Designing a nanobody against a Clostridium GGDEF domain-containing protein

Target, a GGDEF domain-containing protein from Clostridium (possibly a single domain of it): MAIISIDLNDFKIVNDTMGHNVGDELLCDFAKILKLTFEKYGFIGRMGGDEFIVILSGHDVTKVKKIIREFNNNILSFNTINNKKYKISASCGYAIRKKDEIISLKEVYKKADKNMYLNKRELKLASNNKEVISK

Starting nanobody, numbered sequentially along its chain: QVQLQESGGGLVQPGGSLRLSCAASGDVSDIYTMGWYRQSPGKQRELVATIDRYGDTTHVYSVKGRFTISRENAKNAWYLQMNSLKPEDTGVYYCHAGLRSDPDSWGQGTQVTVSS

All structures here are generated by a model, and the effects on binding are predicted from them rather than measured.

1. Mutating the nanobody's aspartate 56 to alanine and leucine 99 to phenylalanine is predicted to weaken binding greatly. In the starting design, Asp56 in CDR2 forms salt bridges with target Lys110 and Lys114, while Leu99 in CDR3 hydrogen-bonds to target Lys124 through its backbone. Alanine cannot pair with lysines, a plausible cost, but the variant cannot be placed reliably, so its contacts are unknown. The starting design remains the baseline.

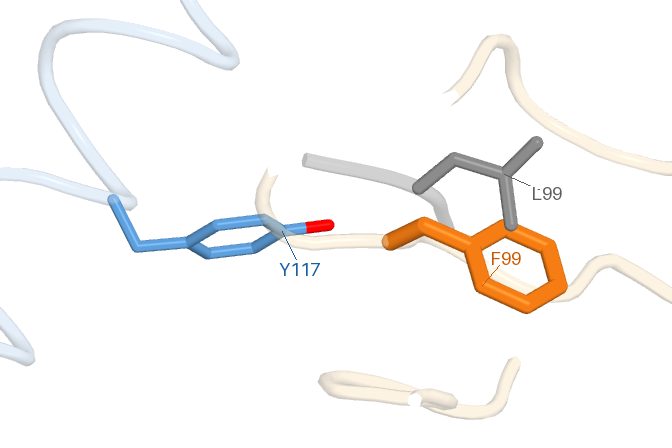
Leucine 99 to phenylalanine beside target Tyr117, with the old side chain gray, the new one orange and the target blue. Each close-up shows one of several predicted models, with close polar atoms joined by dashes; the text counts only contacts that most of the models share.

2. With leucine 99 to valine and arginine 100 to methionine, both in CDR3, predicted affinity decreases sharply. The nanobody's Arg100 reaches an acidic cluster of target Asp7, Asp50 and Glu51. Methionine keeps much of the length but none of the charge, which probably matters more than altering position 99, whose contact uses the backbone. No trustworthy arrangement of the complex emerges to confirm this.

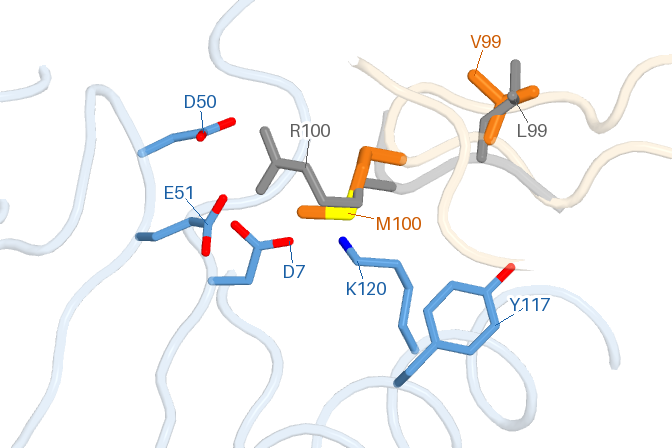
Arginine 100 to methionine and leucine 99 to valine, overlaid on the earlier pose, with target Asp7, Asp50, Glu51, Tyr117 and Lys120.

3. Threonine 33 to glutamate in CDR1, with tyrosine 54 to arginine in CDR2, is far inferior by the score. In the baseline, Thr33 rests against target Tyr117, and Tyr54 lies across target Lys110, Asp113 and Lys114, hydrogen-bonding to the aspartate. Arginine may be repelled by those lysines, and glutamate may be costly to bury against a ring, although the variant's placement is uncertain.

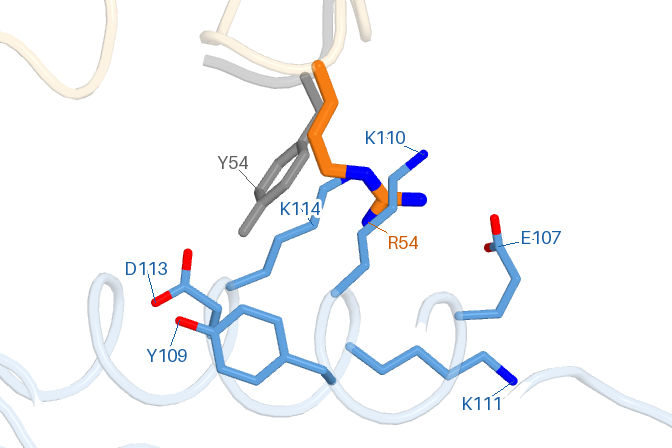
Tyrosine 54 to arginine, overlaid on the earlier pose, near target Lys110, Asp113 and Lys114.

4. Tyrosine 54 to phenylalanine, with aspartate 102 to alanine in CDR3, is predicted to strengthen binding. Without the hydroxyl, the ring gives up its hydrogen bond to target Asp113 but keeps its packing and extends it to target Tyr109. The nanobody's Asp102 only grazed target Lys124, and alanine makes no lasting contact.

Elsewhere in the nanobody, Arg53 gains a salt bridge to target Glu51, Asp27 meets target Lys12, and Asp104 loses its bridge to target Lys124. A nonpolar ring may sit better on this target helix, though neither mutation is tested alone. Both are carried into the new baseline.

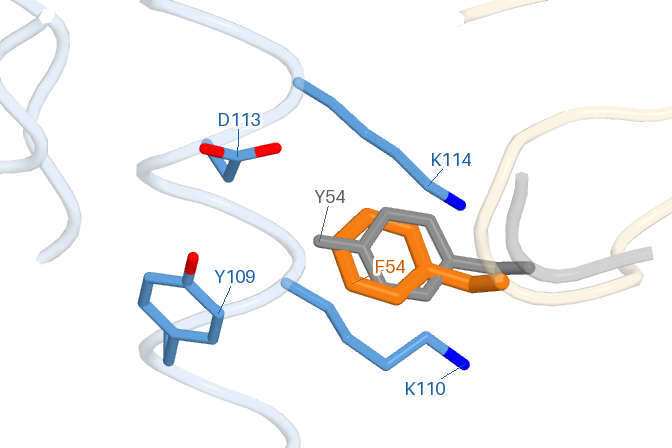
Tyrosine 54 to phenylalanine, with target Tyr109, Lys110, Asp113 and Lys114.

5. This step combines aspartate 56 to glycine with leucine 99 to lysine and is predicted to be strongly deleterious. Glycine forfeits the salt bridges to target Lys110 and Lys114. The backbone at position 99, bonded to target Tyr117 in the baseline, switches to target Lys124. The nanobody's Phe54 also leaves target Lys114, and its Gly98 loses a backbone hydrogen bond to target Tyr117. Removing an acid and adding a base likely suits this lysine-rich surface poorly.

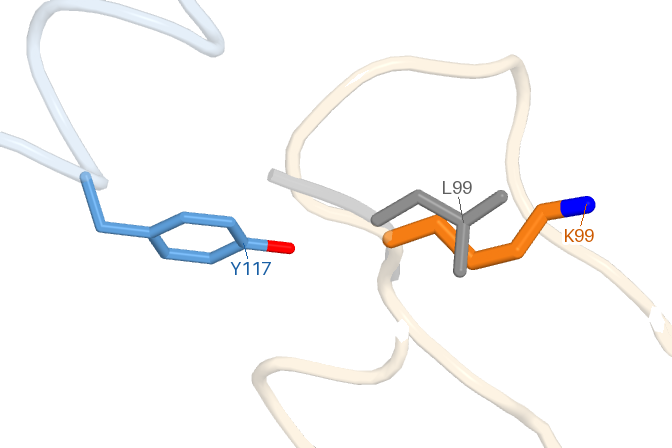
Leucine 99 to lysine, with target Tyr117.

6. Changing arginine 53 to lysine in CDR2 and glycine 98 to leucine in CDR3 decreases predicted affinity steeply. Arginine bridges target Glu51 and Asp113, whereas lysine holds only Asp113, perhaps because its amine spans less than arginine's broad guanidinium group. Leucine leans on target Tyr117 in place of glycine's backbone hydrogen bond, and the nanobody's Asp27 parts from target Lys12. Conserving charge need not conserve contacts.

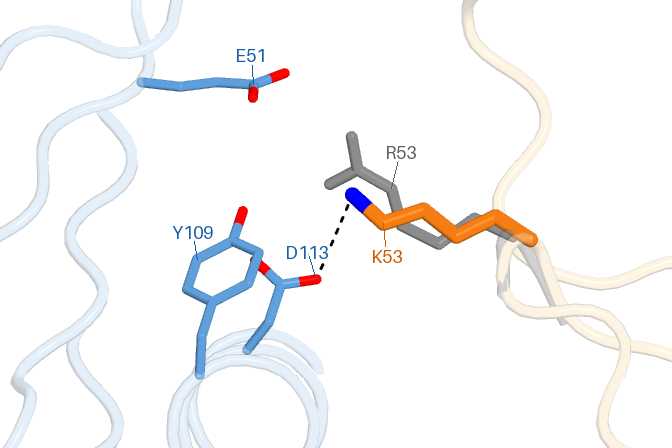
Arginine 53 to lysine, with target Glu51, Tyr109 and Asp113.

7. Aspartate 52 to glutamate and aspartate 56 to glutamine, both in CDR2, are together predicted to weaken binding severely. Glutamate preserves the salt bridge to target Lys114, but neutral glutamine engages neither that residue nor target Lys110. The nanobody shifts, losing the backbone bonds from its Gly98 and Leu99 to target Tyr117 and the contact of its Phe54 with target Lys114. Either the extra length or the missing charge could displace it.

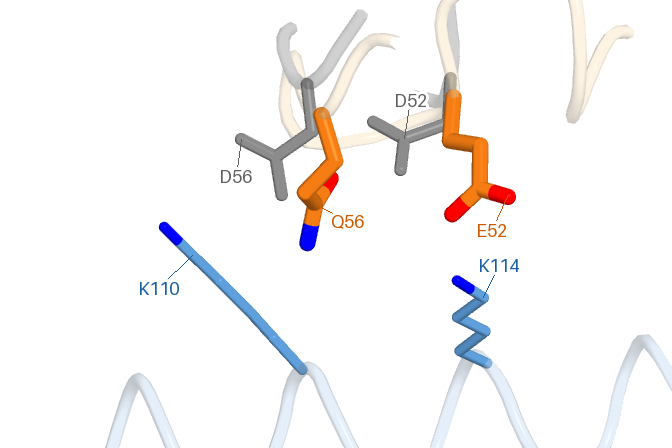
Aspartate 52 to glutamate and aspartate 56 to glutamine, with target Lys110 and Lys114.

8. Aspartate 27 to alanine in CDR1, with proline 103 to glycine in CDR3, is superior by the score. Alanine drops the contact with target Lys12. Glycine only brushes target Arg121 and Lys124, where proline had no stable contact, but the neighbouring nanobody Ala102 now nestles against target Lys120, Arg121 and Lys124. Replacing rigid proline may let the loop settle onto the helix, though the mutations' shares cannot be separated. Both join the baseline.

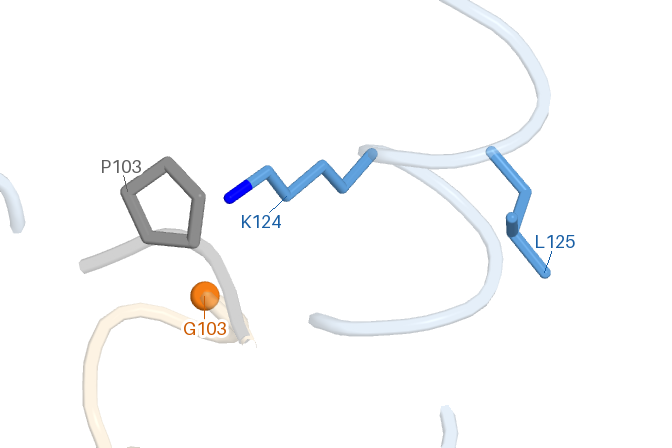
Proline 103 to glycine, with target Lys124 and Leu125.

9. After tyrosine 32 to phenylalanine in CDR1 and aspartate 56 to glutamate, predicted affinity decreases greatly. The ring still lies against target Asp113 and Tyr117 but no longer hydrogen-bonds to that aspartate's side chain or backbone. Glutamate misses the target lysines and ends up near target Glu107, a like charge. The nanobody's Thr33 gains packing with target Tyr117, while its Gly98 loses the bond there. The missing hydroxyl and the longer acid may each contribute.

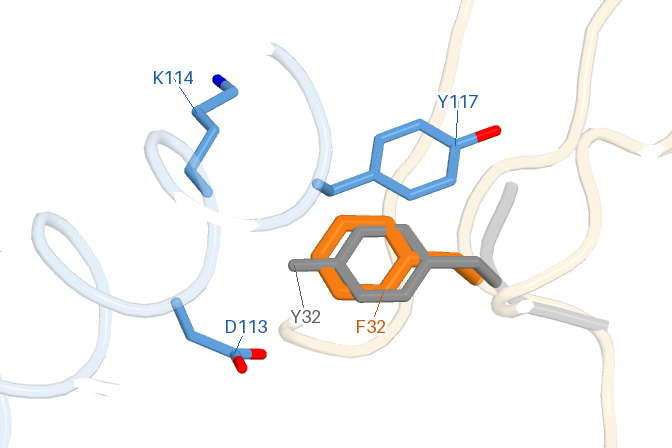
Tyrosine 32 to phenylalanine, with target Asp113, Lys114 and Tyr117.

10. Returning alanine 27 to aspartate while mutating aspartate 52 to tyrosine is predicted to be deleterious. The restored aspartate finds no steady partner. Tyrosine touches target Lys114 but cannot form the salt bridge, and its bulk may disturb its neighbours: nanobody Tyr32 loses its bond to the backbone of target Asp113, Phe54 its contact with target Lys114, and Asp56 its bridge to target Lys110.

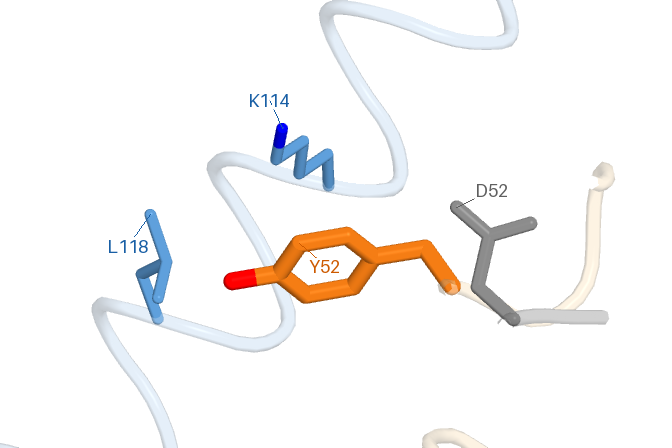
Aspartate 52 to tyrosine, with target Lys114 and Leu118.

11. The variant carrying threonine 33 to serine and arginine 100 to threonine is inferior by the score. Serine surrenders only a glancing contact with target Tyr117. Threonine at 100 retains the backbone bond to target Lys120 but loses the salt bridges to target Asp7 and Glu51, which seems the larger cost. The bond from nanobody Gly98 to target Tyr117 also disappears.

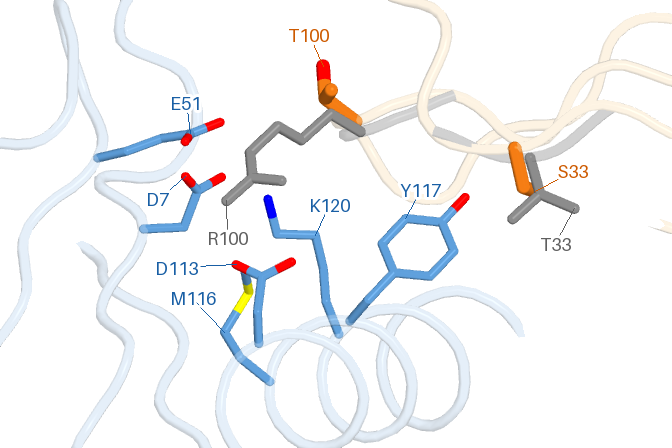
Arginine 100 to threonine and threonine 33 to serine, with target Asp7, Glu51, Tyr117 and Lys120.

12. Glycine 98 to methionine, together with alanine 102 to tyrosine, is predicted to weaken binding substantially. Methionine exchanges the backbone bond to target Tyr117 for packing against that ring and target Arg121. Tyrosine touches only target Lys124, whereas alanine also fits against target Lys120 and Arg121. This stretch of CDR3 appears to need small residues to lie close to the helix, consistent with the leucine in step 6.

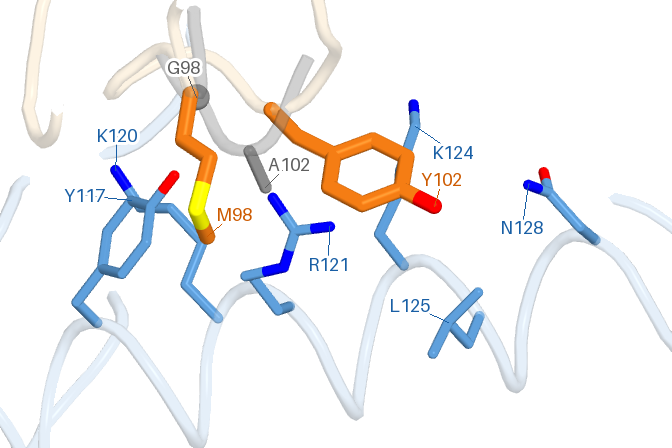
Alanine 102 to tyrosine and glycine 98 to methionine, with target Tyr117, Lys120, Arg121 and Lys124.

13. Pairing tyrosine 32 to leucine with arginine 53 to lysine is predicted to be highly deleterious. The model gives no dependable placement, so only the old contacts guide us. Both original residues grip target Asp113, and the arginine also reaches target Glu51. Leucine has neither ring nor hydroxyl, and lysine missed that glutamate in step 6, so this polar network probably suffers from both sides.

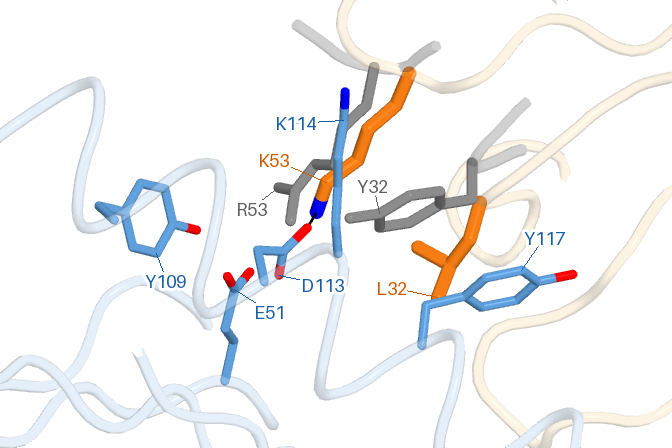
Tyrosine 32 to leucine and arginine 53 to lysine, with target Glu51, Asp113 and Tyr117.

14. With aspartate 56 to glutamate and arginine 100 to glycine, the design is far inferior by the score. Its position on the target is unresolved. Glycine has no side chain to offer target Asp7 and Glu51, and in step 9 glutamate failed to take over the bridges to target Lys110 and Lys114. Charge pairing is plausibly lost in CDR2 and CDR3 at once.

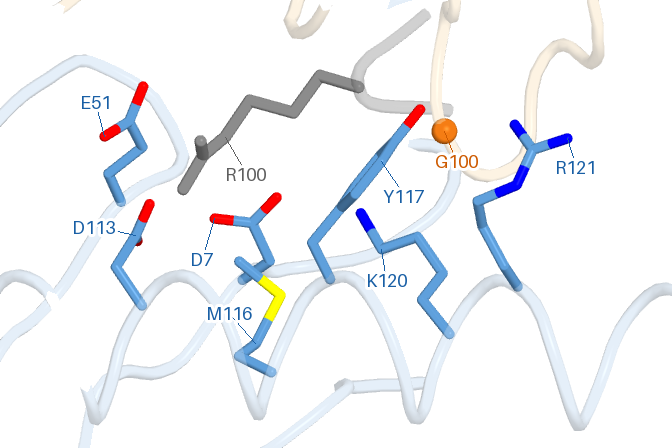
Arginine 100 to glycine, overlaid on the earlier pose, with target Asp7, Glu51 and Lys120.

15. Mutating aspartate 52 to methionine and arginine 53 to glycine brings a large decrease in predicted affinity. In the baseline, these neighbours complement opposite charges, the aspartate facing target Lys114 and the arginine target Glu51 and Asp113. Neither replacement can form a salt bridge, which may be why no convincing bound arrangement appears.

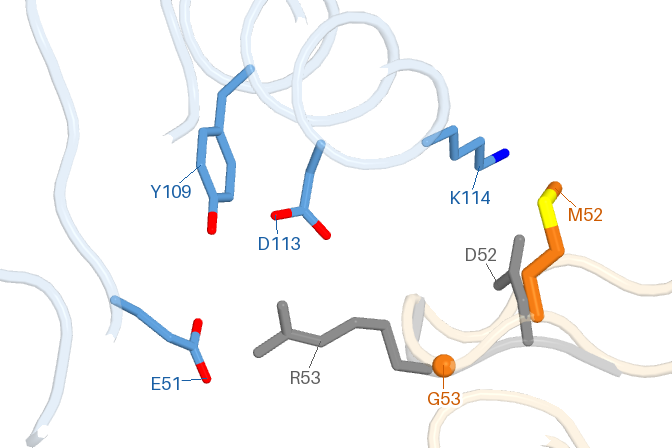
Aspartate 52 to methionine and arginine 53 to glycine, overlaid on the earlier pose, with target Glu51, Asp113 and Lys114.

16. Tyrosine 32 to histidine, with aspartate 104 to glutamate in CDR3, is predicted to weaken binding greatly. The baseline's Asp104 now pairs with target Arg121, and glutamate does likewise. Histidine keeps a hydrogen bond to target Asp113 and contact with target Tyr117, but loses the packing and backbone bond to that aspartate. Nanobody Thr33 gains contact with target Tyr117, while nanobody Gly98 and Leu99 lose their bonds to it and Phe54 leaves target Lys114. The shorter ring seems the likelier cause.

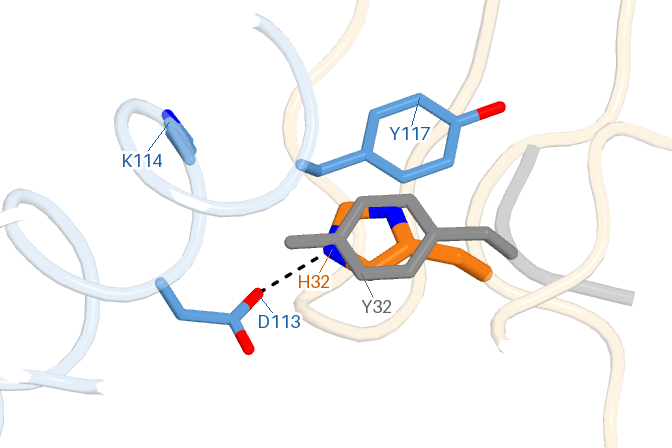
Tyrosine 32 to histidine, with target Asp113, Lys114 and Tyr117.

17. This step takes aspartate 52 to arginine and alanine 102 to asparagine, and is predicted to be severely deleterious. Arginine would face target Lys114 with a like charge where a salt bridge stood. Asparagine may fit less snugly than alanine against target Lys120, Arg121 and Lys124. These inferences rest on the baseline, since the variant's orientation is too uncertain to interpret.

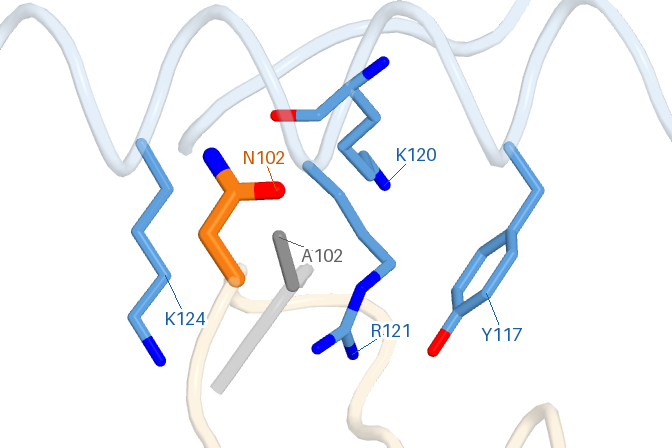
Alanine 102 to asparagine, with target Tyr117, Lys120, Arg121 and Lys124.

18. On reverting phenylalanine 54 to tyrosine and changing arginine 100 to asparagine, predicted affinity decreases. Tyrosine recovers its hydrogen bond to target Asp113 but loses touch with target Tyr109. Asparagine, like threonine in step 11, keeps only the backbone bond to target Lys120. The regained hydrogen bond apparently cannot offset the lost packing and the missing salt bridges to target Asp7 and Glu51.

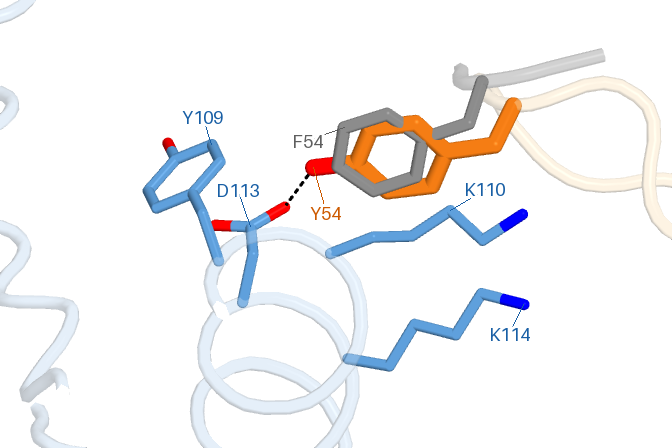
Phenylalanine 54 to tyrosine, with target Tyr109, Lys110, Asp113 and Lys114.

The best design overall is the baseline from step 8, carrying aspartate 27 to alanine, tyrosine 54 to phenylalanine, aspartate 102 to alanine and proline 103 to glycine. It is predicted to bind more strongly than the starting nanobody, and its interface is modelled with moderate confidence.

Final sequence: QVQLQESGGGLVQPGGSLRLSCAASGAVSDIYTMGWYRQSPGKQRELVATIDRFGDTTHVYSVKGRFTISRENAKNAWYLQMNSLKPEDTGVYYCHAGLRSAGDSWGQGTQVTVSS

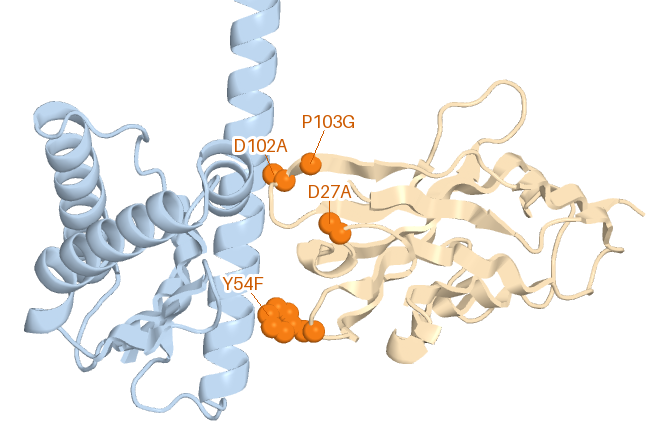
The whole final complex, with the target pale blue, the nanobody pale orange and the side chains that differ from the start as orange spheres.

Against this target, the predictions favor a binder that matches charge locally. Short acids at nanobody positions 52 and 56 meet the patch of target Lys110 and Lys114, and an acid at 104 meets target Arg121. Arginine at 53 spans target Glu51 and Asp113, and arginine at 100 reaches target Asp7 and Glu51. The favored aromatic residues differ by site: tyrosine at 32 hydrogen-bonds to target Asp113, while phenylalanine at 54 covers the helix around target Tyr109 and Lys110.

In CDR3, the predictions favor glycine at 98, alanine at 102 and glycine at 103, with the backbone of positions 98 and 99 bonded to target Tyr117. They disfavor removing or reversing the paired charges, adding bulk at 98 or 102, and even mild swaps such as glutamate at 56, lysine at 53, or phenylalanine or histidine at 32. Because every step changes residues in pairs, each preference for a single position remains an inference.